Designing a nanobody against an acyl carrier protein

The target is acyl carrier protein from Corticibacter populi: MTHEQQIRLIAAETMGVPVSEVSDDTQITDWRHMTIINDETCIALQINISASDAAQCRTVGDYIALVRGKR

The starting binder is a nanobody: QVQLQESGGGLVQAGSSLRLACAATGSDFLIRSMGWYRQAPGKQRGMVAIITSRGRTKYADSVKGRFTISRDNAKNTVYLQMNSLKPEDTATYYCHALALPLRSDRPVSYDYWGQGTQVTVSS

This is the structural model for those sequences.
Amino acid sequence: MTHEQQIRLIAAETMGVPVSEVSDDTQITDWRHMTIINDETCIALQINISASDAAQCRTVGDYIALVRGKR
Amino acid sequence: QVQLQESGGGLVQAGSSLRLACAATGSDFLIRSMGWYRQAPGKQRGMVAIITSRGRTKYADSVKGRFTISRDNAKNTVYLQMNSLKPEDTATYYCHALALPLRSDRPVSYDYWGQGTQVTVSS
């Protein structure tokens, strides 16, 4: 499973939607969801992304790009 | 405010087991993660184990396979099962929580620490 696929699964779990409905354009409008997505992703991928950097993301695609930049 | 209370420390012989518990109390917070850190005299505080709100875990290499972190969401309590204890595990063990105030205008999280519980492993 790619890091992108793991992030999409985490986002789907957190937002309570099927992973098949998660695209790069999927909005993360609840800041609590963004917080949890970042926590789970950082542990799953063994990376560190600050809460302030994660909070700048508006979509799942934004977050995936952020994660790729921190690798 | 989140308050953390550790219990379960003590003096044991090498090869023994201990189970630490940390109860979190407070309202109007989202608990993002909880975990255990330890500090021996003359050393920096180091991560032992972390558990996320959805149950993903991370361990320090020195404890993998011997320690297990778990949580009871109904009690807001995390546990550290410590098996096959070694003298090198001797330390003060601190519960940690990363929590986010629900009524804040800002999504700023805070670190909360317990007072620590002593674990001493004799040879």

The site is mostly helical. The target offers a hydrophobic stretch around Trp31 and Ile36, flanked by Arg32 and Thr35, and an acidic patch of Glu13, Asp39 and Glu40 near Ile10 and Ile43. The nanobody's CDR1 loop sits by Ile36 and Asp39, CDR2 faces the glutamates, and CDR3 reaches Trp31. Residues are numbered sequentially along each chain, not by an antibody scheme. Every structure and outcome here is a model's prediction, untested by experiment.

Problem: True or false: changing the binder's arginine 54 to lysine alters predicted binding very little.

Solution: False; it improves, and the substitution is kept. This CDR2 residue still touches the target's Glu13 and Glu40, keeps its backbone hydrogen bond to Glu40, and now also reaches Ile36. The slimmer lysine may fit better while preserving a positive charge beside the acids.

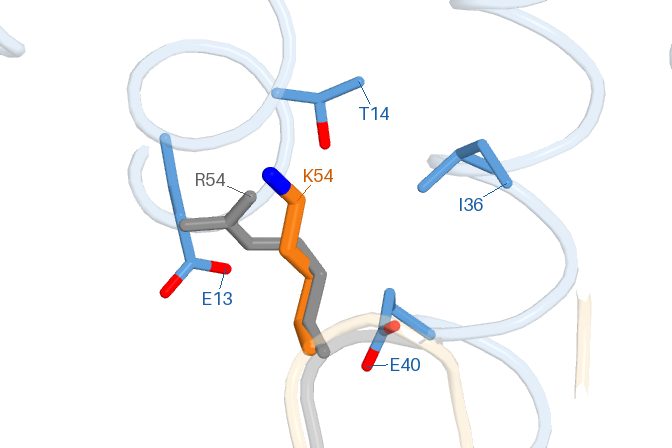
Arginine 54 (gray, old) to lysine (orange, new), with the target's Glu13, Thr14, Ile36 and Glu40 in blue. Only one of the repeated predictions is pictured each time, with dashes for its possible hydrogen bonds; the discussion ignores those that don't recur across predictions.

Problem: Is arginine 56 to glycine, in CDR2, a predicted upgrade?

Solution: No, a large downgrade. Arg56 forms salt bridges with the target's Glu13 and Glu40 and lies against Ile10, Ile43 and Ala44. Glycine can supply neither charge nor bulk, which may be why the mutant cannot be placed reliably on the target.

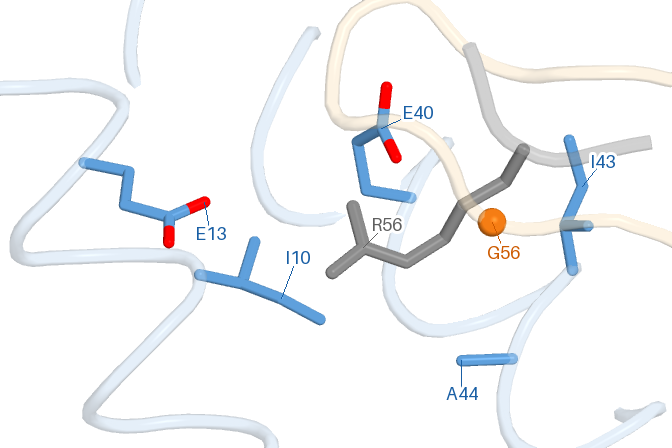
Arginine 56 to glycine, with the target's Ile10, Glu13, Glu40, Ile43 and Ala44.

Problem: Claim: the serine 53 to arginine mutant and the best design so far bind about equally in the model. True or false?

Solution: False; the mutant is predicted to bind far better and takes the lead. In CDR2, serine's hydrogen bond to the target's Glu40 gives way to one from the arginine's backbone. That hardly explains the gain, though extra positive charge near the acidic patch may help.

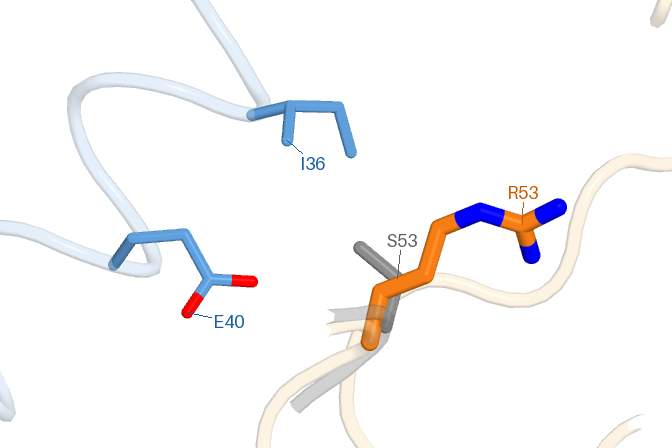
Serine 53 to arginine, with the target's Ile36 and Glu40.

Problem: Which way does predicted affinity move with arginine 32 to asparagine, in the binder's CDR1?

Solution: Upward, so Asn32 is carried forward. It trades a salt bridge with the target's Asp39 for hydrogen bonds to both Asp39 and Glu40, and stays against Ile36. The binder's Ser33 now bonds to Asp39 and its Ile50 meets Ile43, although Arg53 and Arg56 give up some contacts. A shorter polar side chain may let the loop settle closer.

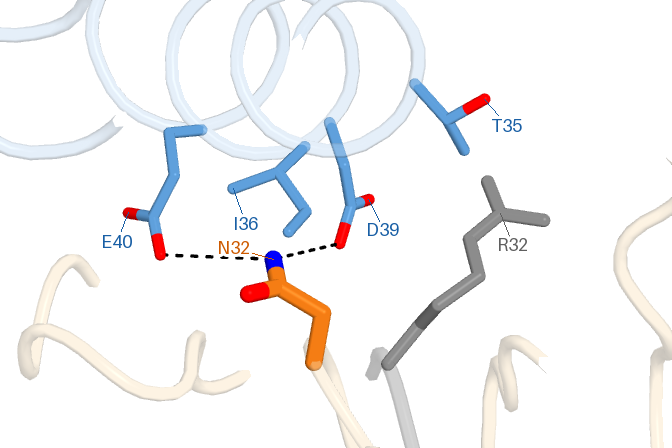
Binder arginine 32 to asparagine, with the target's Thr35, Ile36, Asp39 and Glu40.

Problem: Would leucine 100 to glutamate, in CDR3, make modelled binding weaker or stronger?

Solution: Much weaker, most likely. Leucine nestles among the target's Trp31, Arg32, Thr35 and Ile36, whereas glutamate keeps only Thr35, to which it hydrogen-bonds. The binder's Asn32 also loses its bonds to the acids. A charged group seems a poor match for this largely nonpolar spot.

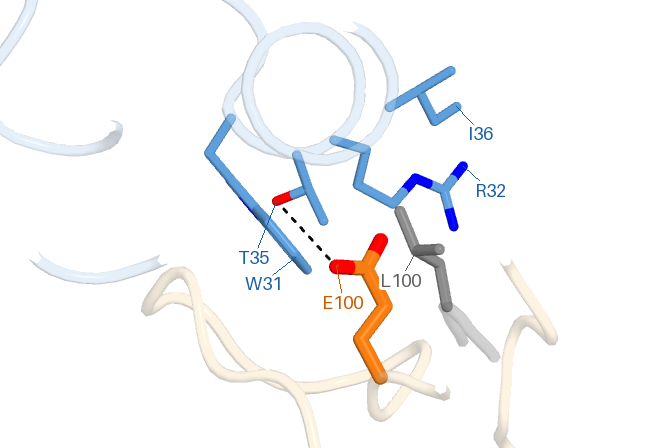
Leucine 100 to glutamate, with the target's Trp31, Arg32, Thr35 and Ile36.

Problem: True or false: lysine 58 to asparagine, in CDR2, changes predicted binding very little.

Solution: True, and Lys58 stays. Asparagine lets go of the target's Ile43 but still touches Gln46, in a loop. Neither lysine's charge nor its reach appears essential here.

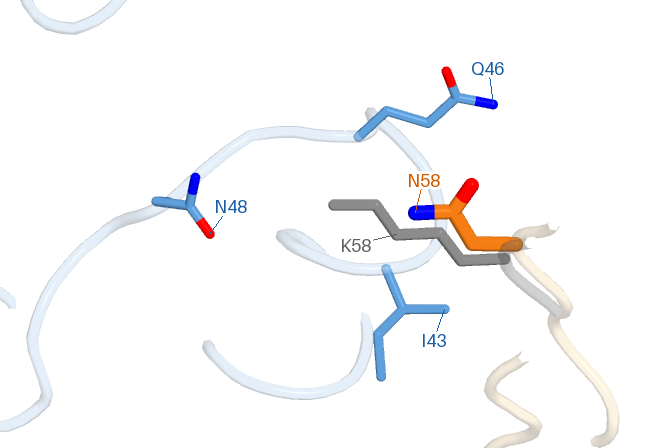
Lysine 58 to asparagine, with the target's Ile43, Gln46 and Asn48.

Problem: Does the model regard leucine 100 to valine as an upgrade?

Solution: No, a steep downgrade. Valine retains the target's Trp31 and Thr35 but misses Arg32 and Ile36, and the binder's Asn32 again loses its hydrogen bonds. Being hydrophobic is apparently not enough; leucine's length seems to matter too.

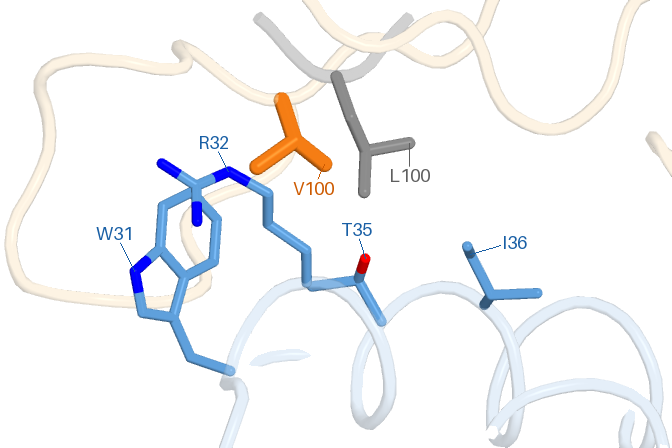
Leucine 100 to valine, with the target's Trp31, Arg32, Thr35 and Ile36.

Problem: Claim: arginine 103 to threonine, in CDR3, leaves predicted binding about equal to that of the best design so far. True or false?

Solution: False; it is far worse. Arg103 only grazes the target's Arg32, and threonine makes no lasting contact, so the local change explains little. The binder's Asn32 loses Ile36 and its bonds to the acids, suggesting a wider shift in the fit.

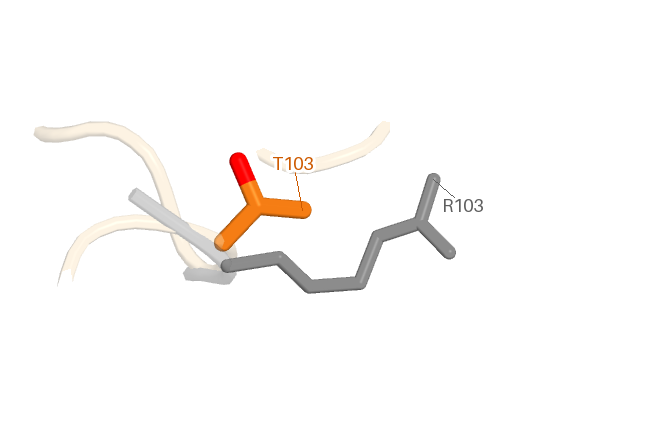
Arginine 103 to threonine, with the old binder laid onto the new pose and no target residue near enough to draw.

Problem: In which direction does computed affinity go with serine 104 to glycine, in CDR3?

Solution: Sharply downward. The backbone hydrogen bond to the target's Arg32 survives, but the binder's Asn32 slips from Ile36 and loses its bond to Glu40. Glycine's flexibility may loosen the loop, though the contacts do not establish that.

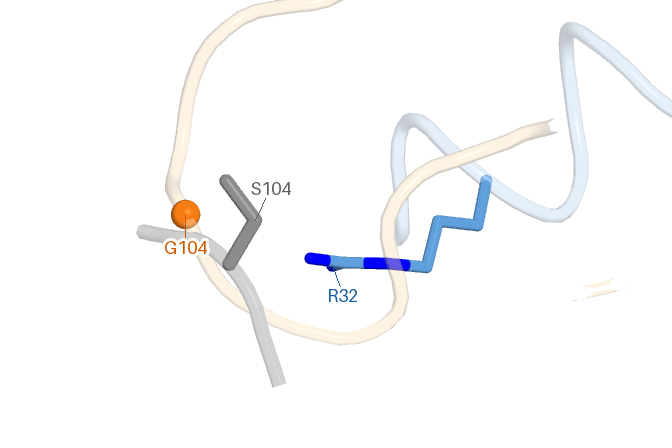
Serine 104 to glycine, with the target's Arg32.

Problem: Would the leucine 98 to tyrosine mutant be expected to bind more weakly than the best design so far, or more strongly?

Solution: More strongly, most likely, and Tyr98 is adopted. Leucine touches the target's Asp39, and tyrosine adds Thr35. Elsewhere in CDR3, Arg106 gains contact with Trp31, and Tyr110 with Trp31 and Thr35. The larger ring plausibly fills space along the helix and steadies its neighbours.

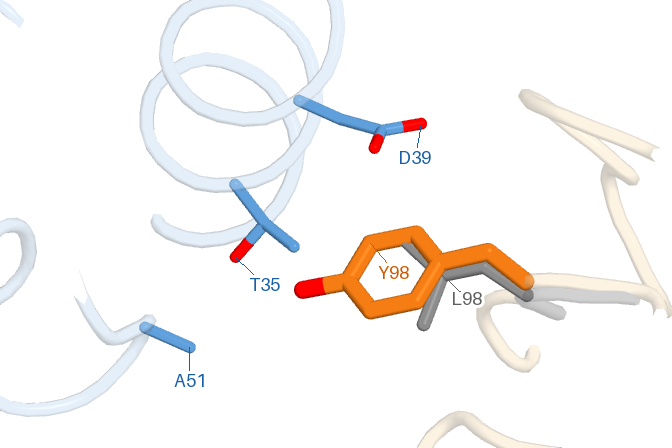
Leucine 98 to tyrosine, with the target's Thr35, Asp39 and Ala51.

Problem: True or false: serine 33 to glutamate, in CDR1, barely alters predicted binding.

Solution: False; it deteriorates greatly. Ser33 hydrogen-bonds to the target's Asp39, while the mutant finds no dependable binding position. Glutamate probably crowds the spot and sets one negative charge against another.

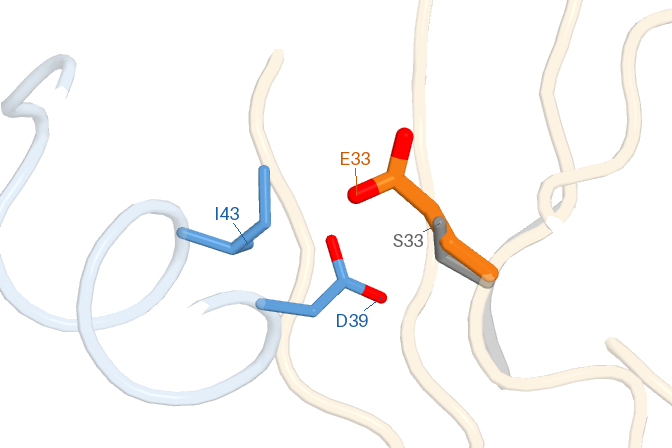
Serine 33 to glutamate, with the mutant laid onto the earlier design's pose beside the target's Asp39 and Ile43.

Problem: Is lysine 54 to glycine an upgrade in predicted binding?

Solution: No, a major downgrade. The backbone bond to the target's Glu40 remains, but the packing against Glu13 and Glu40 disappears, as do the hydrogen bonds of the binder's Asn32. Since arginine and lysine both outperform glycine, a long, positive side chain seems to suit this position.

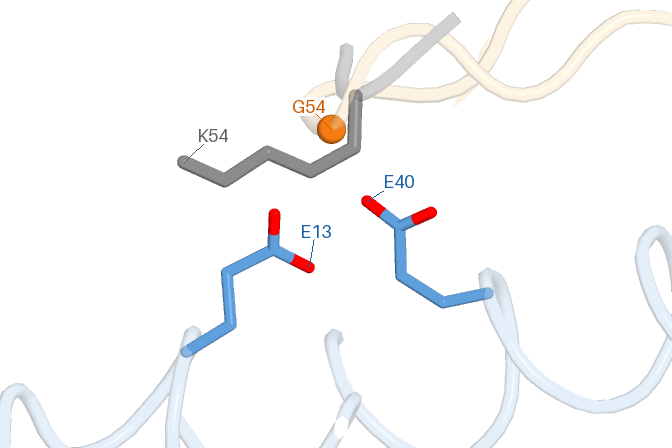
Lysine 54 to glycine, with the target's Glu13 and Glu40.

Problem: Claim: the leucine 102 to glutamate mutant and the best design so far have about equal predicted affinity. True or false?

Solution: True, about equal, so Leu102 remains. Either residue hydrogen-bonds to the target's Arg32 through its backbone, which probably explains why this CDR3 position tolerates such different side chains.

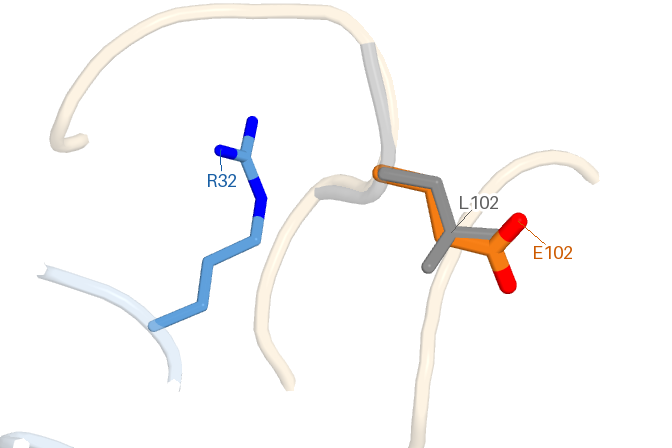
Leucine 102 to glutamate, with the target's Arg32.

Problem: Where does modelled affinity head with proline 107 to alanine, in CDR3?

Solution: Downward. Proline rests against the target's Trp31, and alanine has no persistent contact with the target. Proline rings often stack well on aromatic ones, and this one may also stiffen the loop.

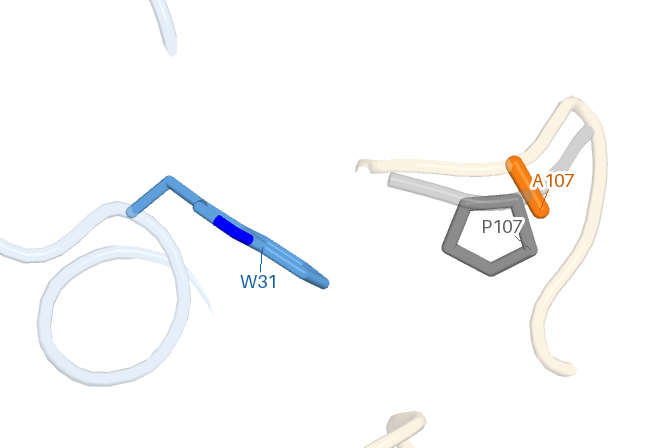
Proline 107 to alanine, with the target's Trp31.

Problem: Would tyrosine 110 to asparagine, in CDR3, weaken or strengthen predicted binding?

Solution: Weaken it greatly, most likely. Tyrosine spans the target's Trp31, Thr35 and Ala51, and asparagine holds none of them. The binder's Arg106 also leaves Trp31, and its Asn32 loses the bond to Glu40. A small amide seems unable to cover the surface that the ring does.

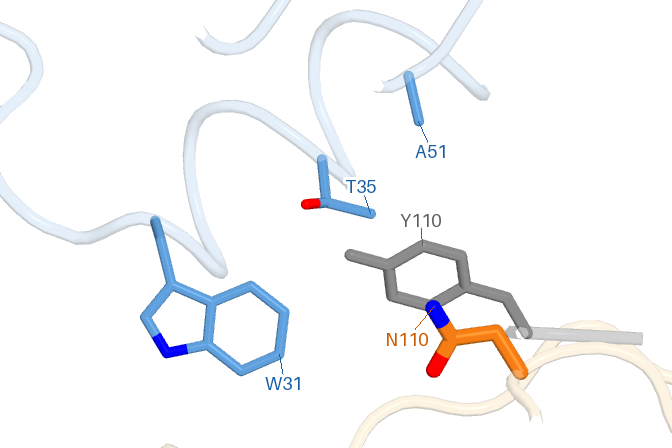
Tyrosine 110 to asparagine, with the target's Trp31, Thr35 and Ala51.

Problem: True or false: leucine 100 to tryptophan makes little difference to computed binding.

Solution: False; it falls a long way. Tryptophan touches the target's Trp31 and Thr35 but gives up Arg32 and Ile36, and the binder's Asn32 loses its hydrogen bonds. Glutamate, valine and tryptophan all miss Ile36, which suggests that leucine's particular shape is what fits.

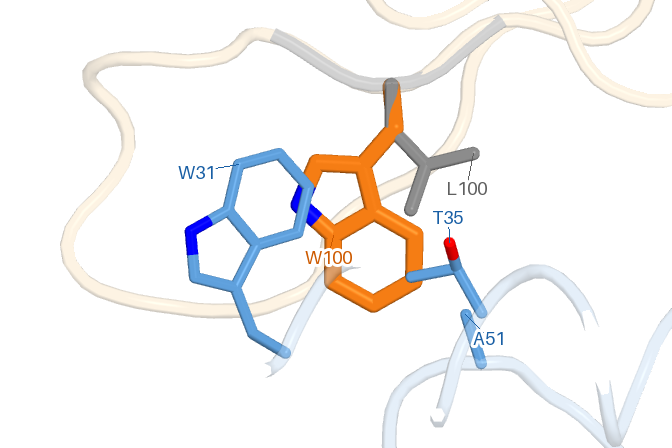
Leucine 100 to tryptophan, with the old binder laid onto the new pose beside the target's Trp31, Thr35 and Ala51.

Problem: Does lysine 58 to histidine count as a predicted upgrade?

Solution: No, a downgrade. Histidine gains a hydrogen bond to the target's Gln46 and loses Ile43. Asparagine loses Ile43 without penalty, so the cause may lie elsewhere: here the binder's Lys54 comes away from Glu40 and its Pro107 from Trp31, perhaps because the ring nudges the whole nanobody.

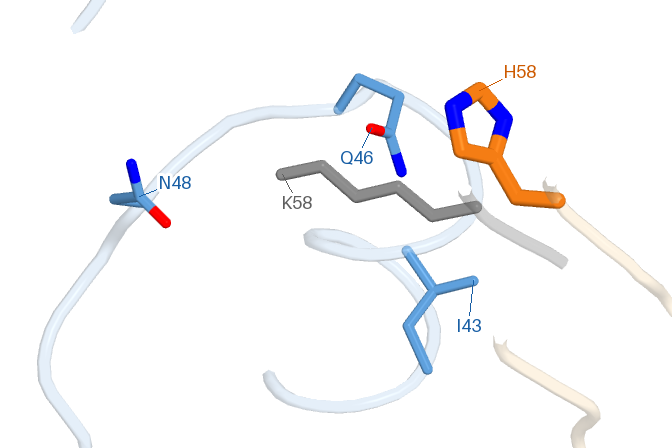
Lysine 58 to histidine, with the target's Ile43, Gln46 and Asn48.

Problem: Claim: changing the binder's asparagine 32 to isoleucine leaves predicted affinity about the same. True or false?

Solution: False; the mutant is expected to bind worse. Isoleucine touches the target's Ile36 and Asp39, but its side chain cannot hydrogen-bond to the acids, and the binder's Leu30 and Leu100 both lose Ile36. Asparagine beats both arginine and isoleucine, apparently by being compact as well as polar.

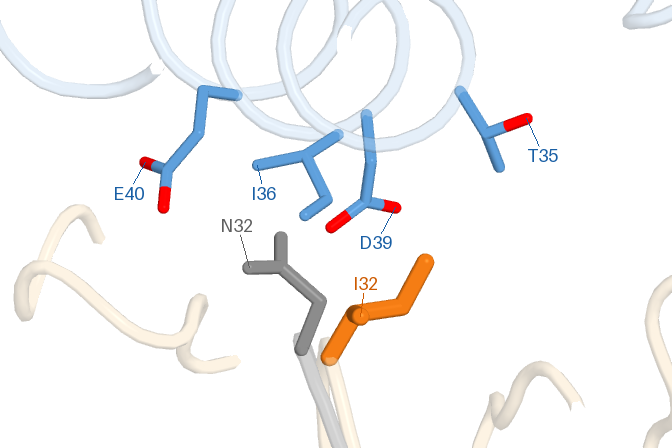
Binder asparagine 32 to isoleucine, with the target's Thr35, Ile36, Asp39 and Glu40.

The best design overall combines arginine 32 to asparagine, serine 53 to arginine, arginine 54 to lysine and leucine 98 to tyrosine. It is predicted to bind far better than the start, with a confidently modelled interface.

Its sequence is: QVQLQESGGGLVQAGSSLRLACAATGSDFLINSMGWYRQAPGKQRGMVAIITRKGRTKYADSVKGRFTISRDNAKNTVYLQMNSLKPEDTATYYCHAYALPLRSDRPVSYDYWGQGTQVTVSS

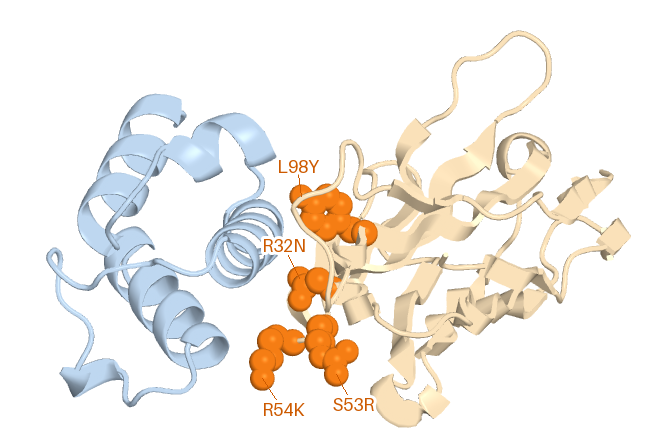
The whole final complex, with the target pale blue, the binder pale orange and the side chains that differ from the start as orange spheres.

Against the target's acidic patch, the predictions favor long, positive side chains in CDR2: Arg53, Lys54 and Arg56, the last forming salt bridges with Glu13 and Glu40. In CDR1 they favor compact hydrogen-bond donors, with Asn32 bonding to the target's Asp39 and Glu40, and Ser33 to Asp39. Many of the poorest mutants disturb Asn32's bonds even from another loop.

Around the target's Trp31, Thr35 and Ile36, the predictions favor closely fitted packing from CDR3: leucine at 100, tyrosines at 98 and 110, and proline at 107. The binder's Arg103 and Ser104 are worth keeping despite their modest contacts, while position 102 accepts glutamate and position 58 accepts asparagine, though not histidine. The predictions argue against glutamate at 33 or 100, glycine at 54, 56 or 104, isoleucine at 32, and shrinking or enlarging Leu100.